The site on ribosomal RNA small subunit methyltransferase G from Syntrophomonadaceae posed a mixed chemical problem. Backbone groups along a strand edge, nonpolar side chains and charged loops lay close together, and a 65-residue minibinder had to displace water from this surface without burying polar groups that it could not satisfy. No binding measurements enter this account, and every structure and effect described is a prediction.

Target sequence: MKKEGKLRRFQELLERENKRVNLVSKQMSREELEKHFEDCLEFARYWDATGKLVADIGSGGGLPGMVLAIVFSEGKFCLIEADSKKSAFLTMAGRELNLPNVSVITERVEAIGRDDGFRAMFDFVLVRAVARLNVLVEYGLPLLKRGGLLVAWKGRNCNVELKEAVRALEVIGGQVKDLKAYCLLGGQRYLVAIEKVKETPEAYPRRIGVPEKRPL

Starting binder sequence: GRKIQFADPEAFEDFFQIYFSRLGERGRATPERLRELQAEVAREAARITDPALLERLFERALAQL

In the starting model, a short binder strand paired with the target's V104 and T106. The binder's first helix ran from the target's P100 across C78 and F118 toward the loop around D116. Each mutant was made from the best design so far, the template, and compared with it.

E to F at position 10 left the ranking about the same. The glutamate, early in the binder's first helix, had rested against the target's P100, whereas the phenylalanine only grazed it. An aromatic ring can stack on proline, but this one made little use of the opportunity, and the template was unchanged.

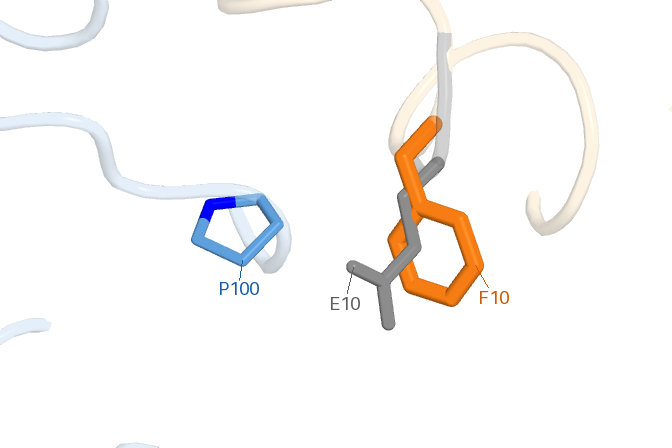
E to F at position 10 beside the target's P100, with the old side chain in gray, the new one in orange and the target in blue. The close-ups each come from a single predicted structure, whose polar contacts are dashed; some don't hold up in repeat predictions, and the text doesn't count them.

E to L at position 10 ranked worse and was dropped. Where glutamate had lain on the target's P100, the leucine mutant could not be placed reliably at all. Since phenylalanine had been tolerated, loss of charge alone was an unlikely cause, and the contacts left the difference unexplained.

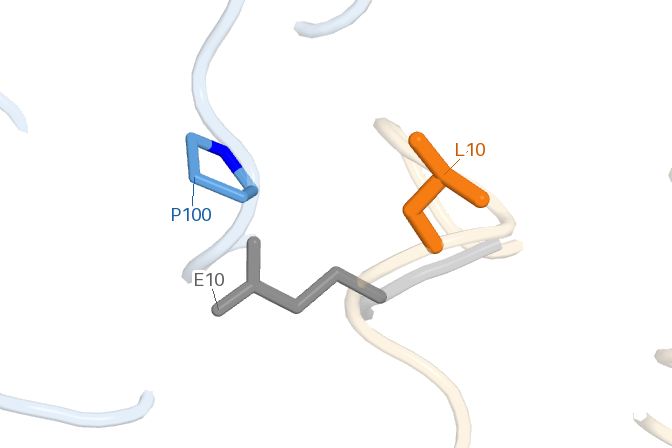
E to L at position 10, shown with the target's P100.

R to E at position 22 was predicted to weaken binding greatly. This helix arginine had lain against the target's G117 and M121 and hydrogen-bonded to the backbone of R119. The mutant had no dependable bound structure. Glutamate is shorter, cannot donate that bond and would bring negative charge near the target's D116, any of which might have contributed. Arginine stayed.

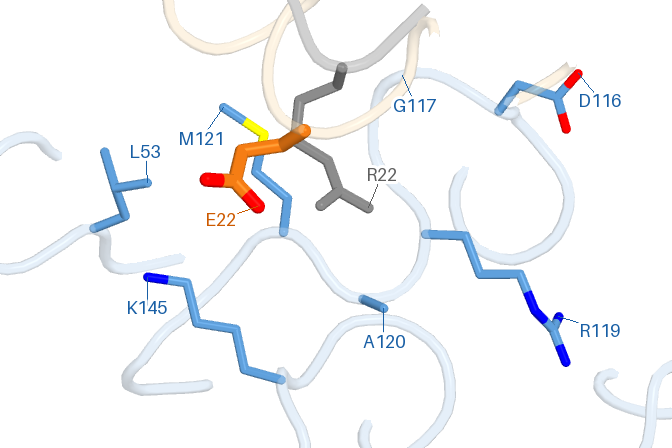
R to E at position 22, laid onto the template's pose, with target residues including D116, G117, R119 and M121.

L to A at position 23 ranked far worse. The leucine had reached from the first helix to the target's D116 and G117, and without it the binder's placement became uncertain. A methyl group was probably too small to cover that stretch of loop, and the template kept its leucine.

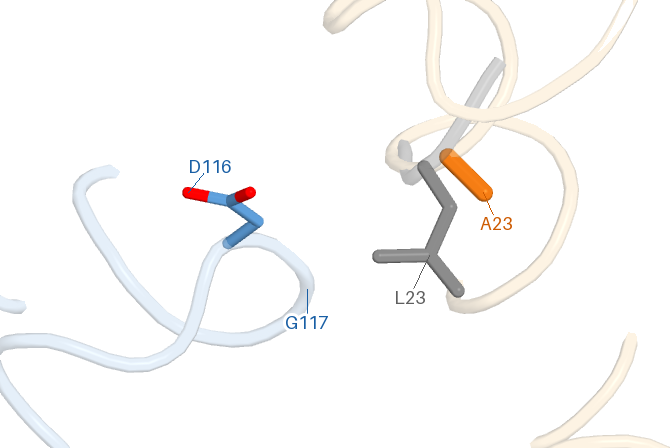
L to A at position 23, superimposed on the template's pose beside the target's D116 and G117.

R to K at position 28 was computed to be roughly neutral and was not adopted. From the loop after the first helix, lysine preserved arginine's salt bridge to the target's D116 and also packed against it. The binder's R26 gained a hydrogen bond to that aspartate's backbone, while its R22 lost contact with the target's M121. Either positive side chain seemed adequate.

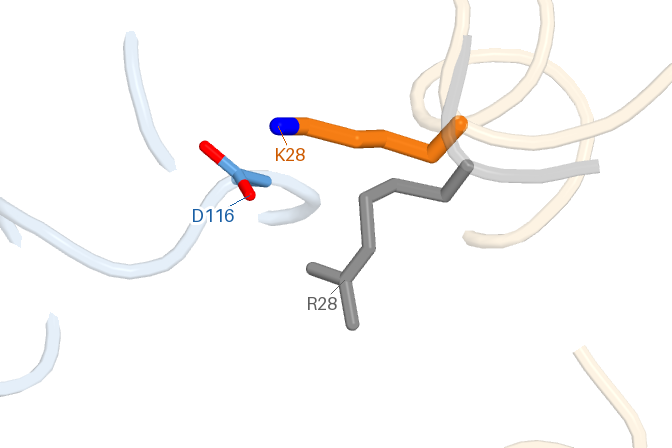
R to K at position 28, with the target's D116.

D to F at position 8 was predicted to strengthen binding. In the loop joining the binder's strand and first helix, aspartate had touched only the target's P100, while phenylalanine spread over R95, N98, L99 and P100. The binder's R28 also gained packing on the target's D116, although its A11 drew away from P100. Wider coverage or removal of the charge could have accounted for the gain. This mutant became the template.

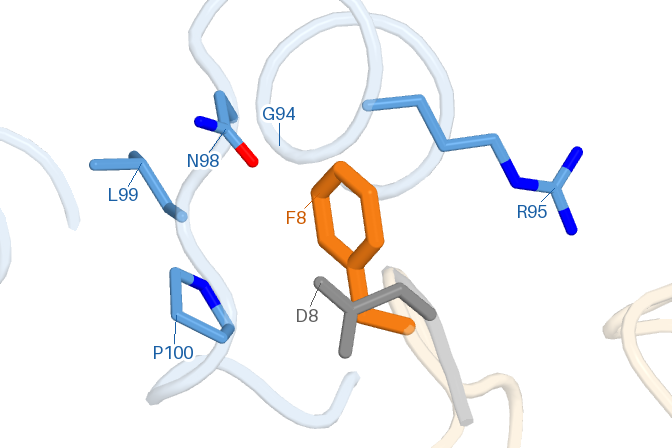
D to F at position 8 among the target's G94, R95, N98, L99 and P100.

Q to G at position 5, in the binder's strand, was computed to be unfavorable. Backbone pairing with the target's V104 survived, but the hydrogen bond and packing with T91 disappeared. The binder's I4, L23 and R28 also lost packing, though its R26 gained a hydrogen bond. Glycine leaves the neighboring surface uncovered and tends to loosen a strand, and both effects may have mattered. Glutamine was retained.

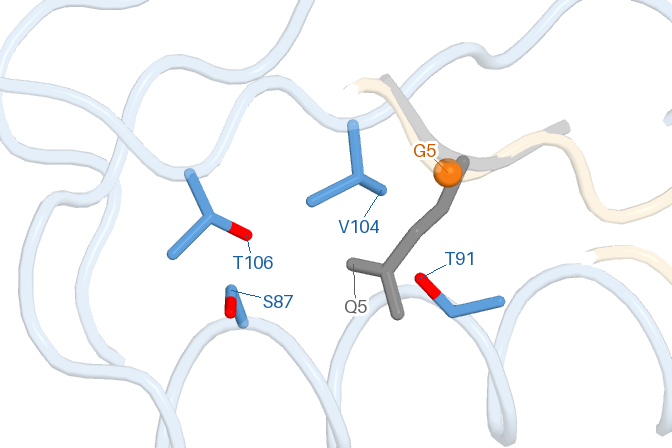
Q to G at position 5, near the target's S87, T91, V104 and T106.

With R to H at position 2, the ranking barely moved. Just ahead of the binder's strand, arginine had made a salt bridge to the target's D115 and a backbone hydrogen bond with E107. Histidine hydrogen-bonded to both and packed against them, as well as A111, I112 and F118. The added contacts apparently did no more than offset the lost ion pair, and the template stood.

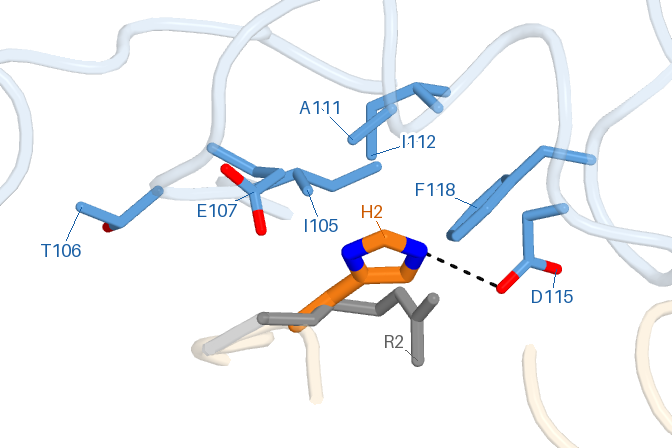
R to H at position 2, with target residues including E107, A111, I112, D115 and F118.

Q to S at position 5 made no appreciable difference to predicted binding and was not carried forward. Serine lost the hydrogen bond to the target's T91 but still touched that residue and paired with V104. Set beside the glycine result, this suggested that the bond to T91 was dispensable, whereas having at least a small side chain mattered.

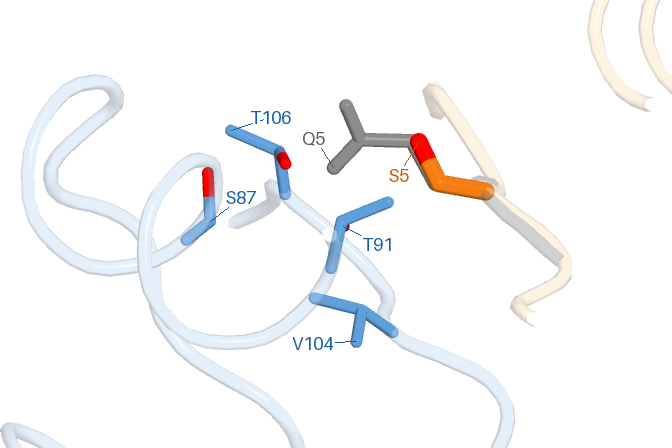
Q to S at position 5, near the target's S87, T91, V104 and T106.

I to Q at position 4 was computed to be strongly unfavorable. The isoleucine had projected from the binder's strand onto the target's I105 and F118, and the mutant yielded no trustworthy complex. Most likely a polar amide suited that nonpolar patch poorly, and losing a branched residue that favors strands may have added to the cost. The substitution was discarded.

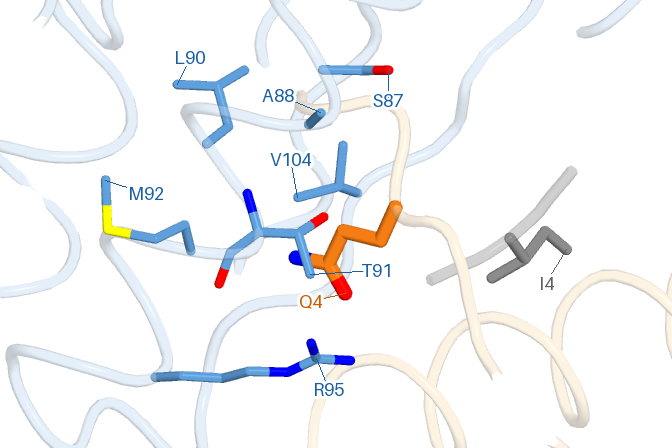
I to Q at position 4, laid onto the template's pose, with target residues including T91, R95 and V104.

R to F at position 2 ranked better and joined F8 in the template. Phenylalanine gave up the salt bridge with the target's D115 and instead lay against I105, E107, I112, D115 and F118. The binder's A7 gained packing and backbone pairing with the target's V102, and its R22 gained a hydrogen bond to the G117 backbone, while its I4 lost contact with F118. Histidine had reached much the same patch without benefit, so the advantage plausibly came from a larger, nonpolar ring that was easier to remove from water.

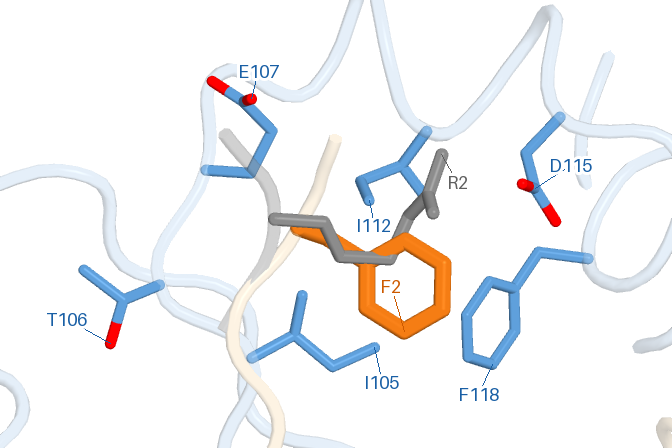
R to F at position 2 among the target's I105, T106, E107, I112, D115 and F118.

F to S at position 8 was predicted to strengthen binding greatly, and this mutant became the template. The ring's broad packing gave way to a hydrogen bond from serine to the backbone of the target's L99. On either side, the binder's A7 now touched the target's L99 and its A11 touched N101. A close approach of like charges, binder R26 and target R119, disappeared, as did a salt bridge from binder E55 to target R95. Both phenylalanine and serine had improved on aspartate, consistent with a preference for an uncharged residue. Serine may also have let the loop settle more snugly while satisfying a backbone group.

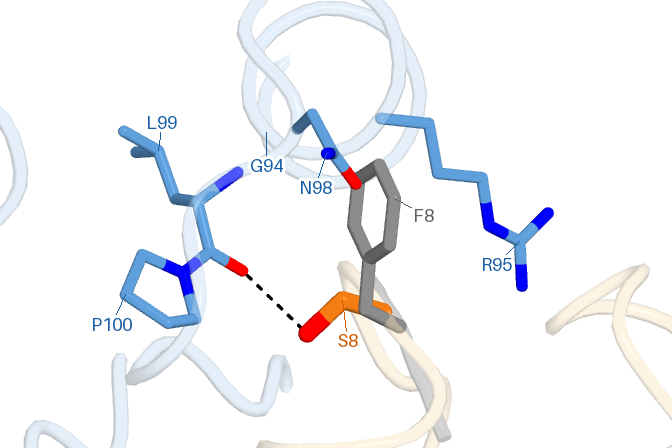
F to S at position 8, with the target's G94, R95, N98, L99 and P100.

A to P at position 7 ranked worse. The loop alanine had touched the target's G94, L99 and V102 and paired with the V102 backbone. Proline packed against G94, R95 and V102, but it has no amide hydrogen to donate, and the pairing was lost. So were the hydrogen bonds from the binder's F6 and S8 and the contact of its A11 with the target's N101. The rigid ring probably distorted the whole segment, and alanine stayed.

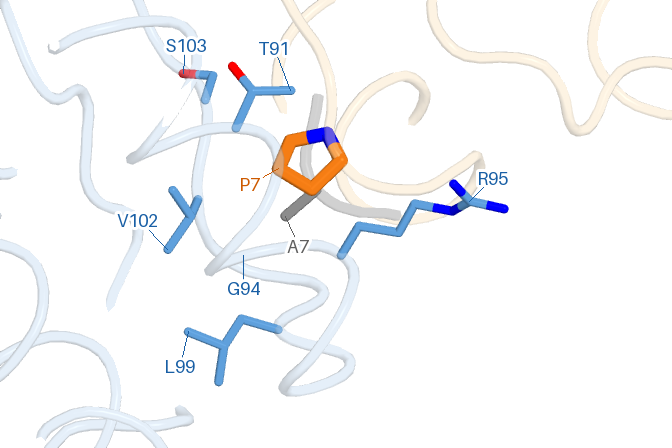
A to P at position 7, with target residues including G94, R95, L99 and V102.

F to Y at position 6 was predicted to weaken binding and was set aside. This residue at the end of the binder's strand kept its backbone hydrogen bond to the target's R95 but no longer rested on S103. Accommodating the extra hydroxyl may have displaced the ring.

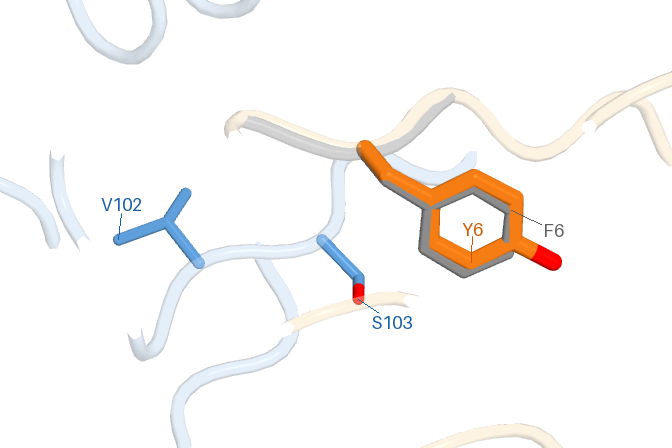
F to Y at position 6 beside the target's V102 and S103.

F to H at position 15 ranked far worse. From the middle of the first helix, phenylalanine had covered the target's C78, F118 and M121. The mutant's binding mode was too uncertain to interpret, but a smaller, polar ring would be expected to match those sulfur-containing and aromatic side chains poorly. Phenylalanine remained.

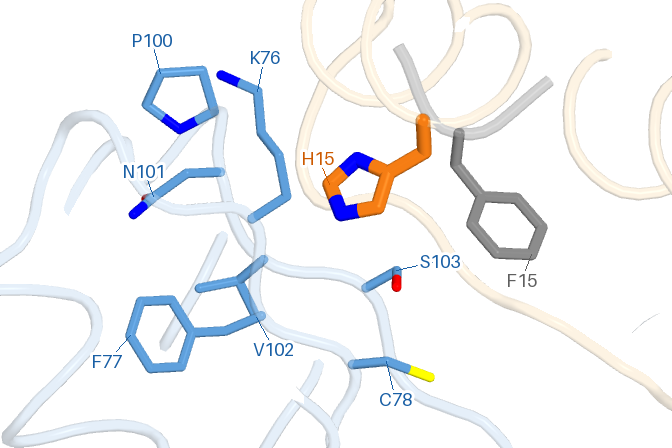
F to H at position 15, with target residues including K76, C78 and S103.

R to K at position 28, now tried in the template carrying F2 and S8, again ranked about level. As before, lysine kept the salt bridge to the target's D116 and added packing against it. This supported the idea that the two cations were interchangeable here, and the template kept arginine.

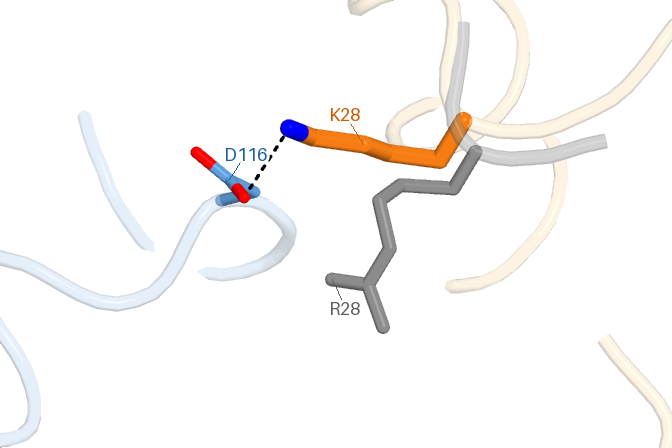
R to K at position 28, next to the target's D116.

I to A at position 18 was computed to be about neutral and was not taken up. The helix isoleucine had touched the target's L53, K76 and M121, while alanine reached only L53. Elsewhere, the binder's A11 and L23 gained packing, its R22 and R26 lost hydrogen bonds to the target's backbone, and R26 approached the like-charged R119 of the target. These shifts may have balanced out, but the contacts alone did not explain why trimming was tolerated here and so costly at position 23.

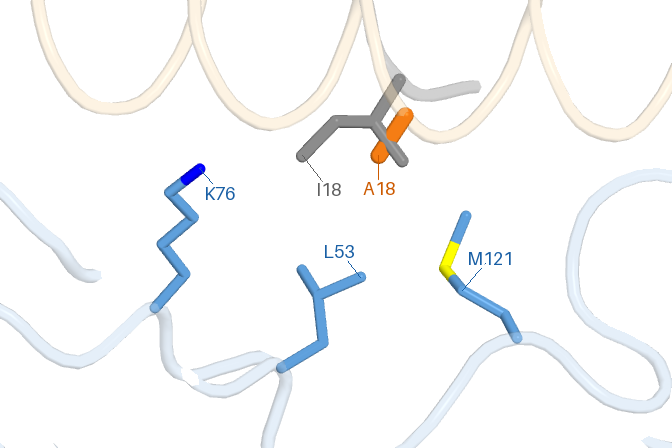
I to A at position 18, with the target's L53, K76 and M121.

The best design overall carried R to F at position 2 and D to S at position 8, the latter reached by way of phenylalanine. It ranked far better than the start, and its interface was predicted with confidence.

Final binder sequence: GFKIQFASPEAFEDFFQIYFSRLGERGRATPERLRELQAEVAREAARITDPALLERLFERALAQL

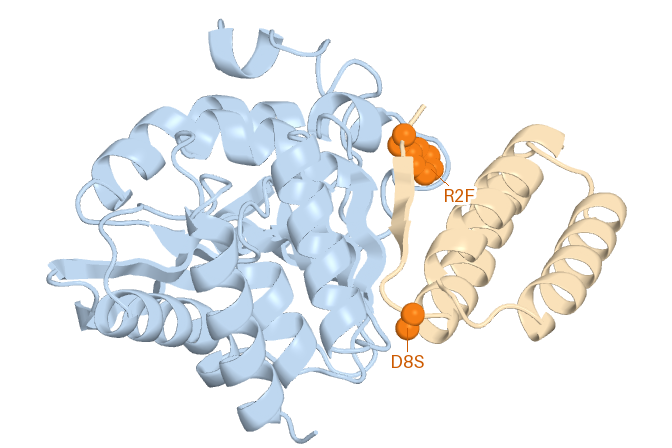
The whole final complex, with the target in pale blue, the binder in pale orange and the side chains that differ from the start as orange spheres.

The predictions favored a binder whose backbone at positions 3, 5 and 7 paired with the target's T106, V104 and V102, with nonpolar side chains covering the adjacent surface. The binder's F2, I4 and F15 together covered the target's I105, I112, F118, C78 and M121, and its F6 lay on S103. At binder position 8, a small, uncharged serine bonded to the target's backbone did best. Along the target's loop from D115 to R119, the models favored the binder's R22 as a long, positive hydrogen-bond donor and its L23 for nonpolar bulk, and accepted either cation at position 28. The binder's Y19 and R26 also engaged that loop but were never varied.

There was room in the binder for serine at position 5, phenylalanine at 10 and alanine at 18. The predictions argued most strongly against polar replacements at 4 and 15, charge reversal at 22 and truncation at 23, and also against glycine at 5, tyrosine at 6, proline at 7 and leucine at 10.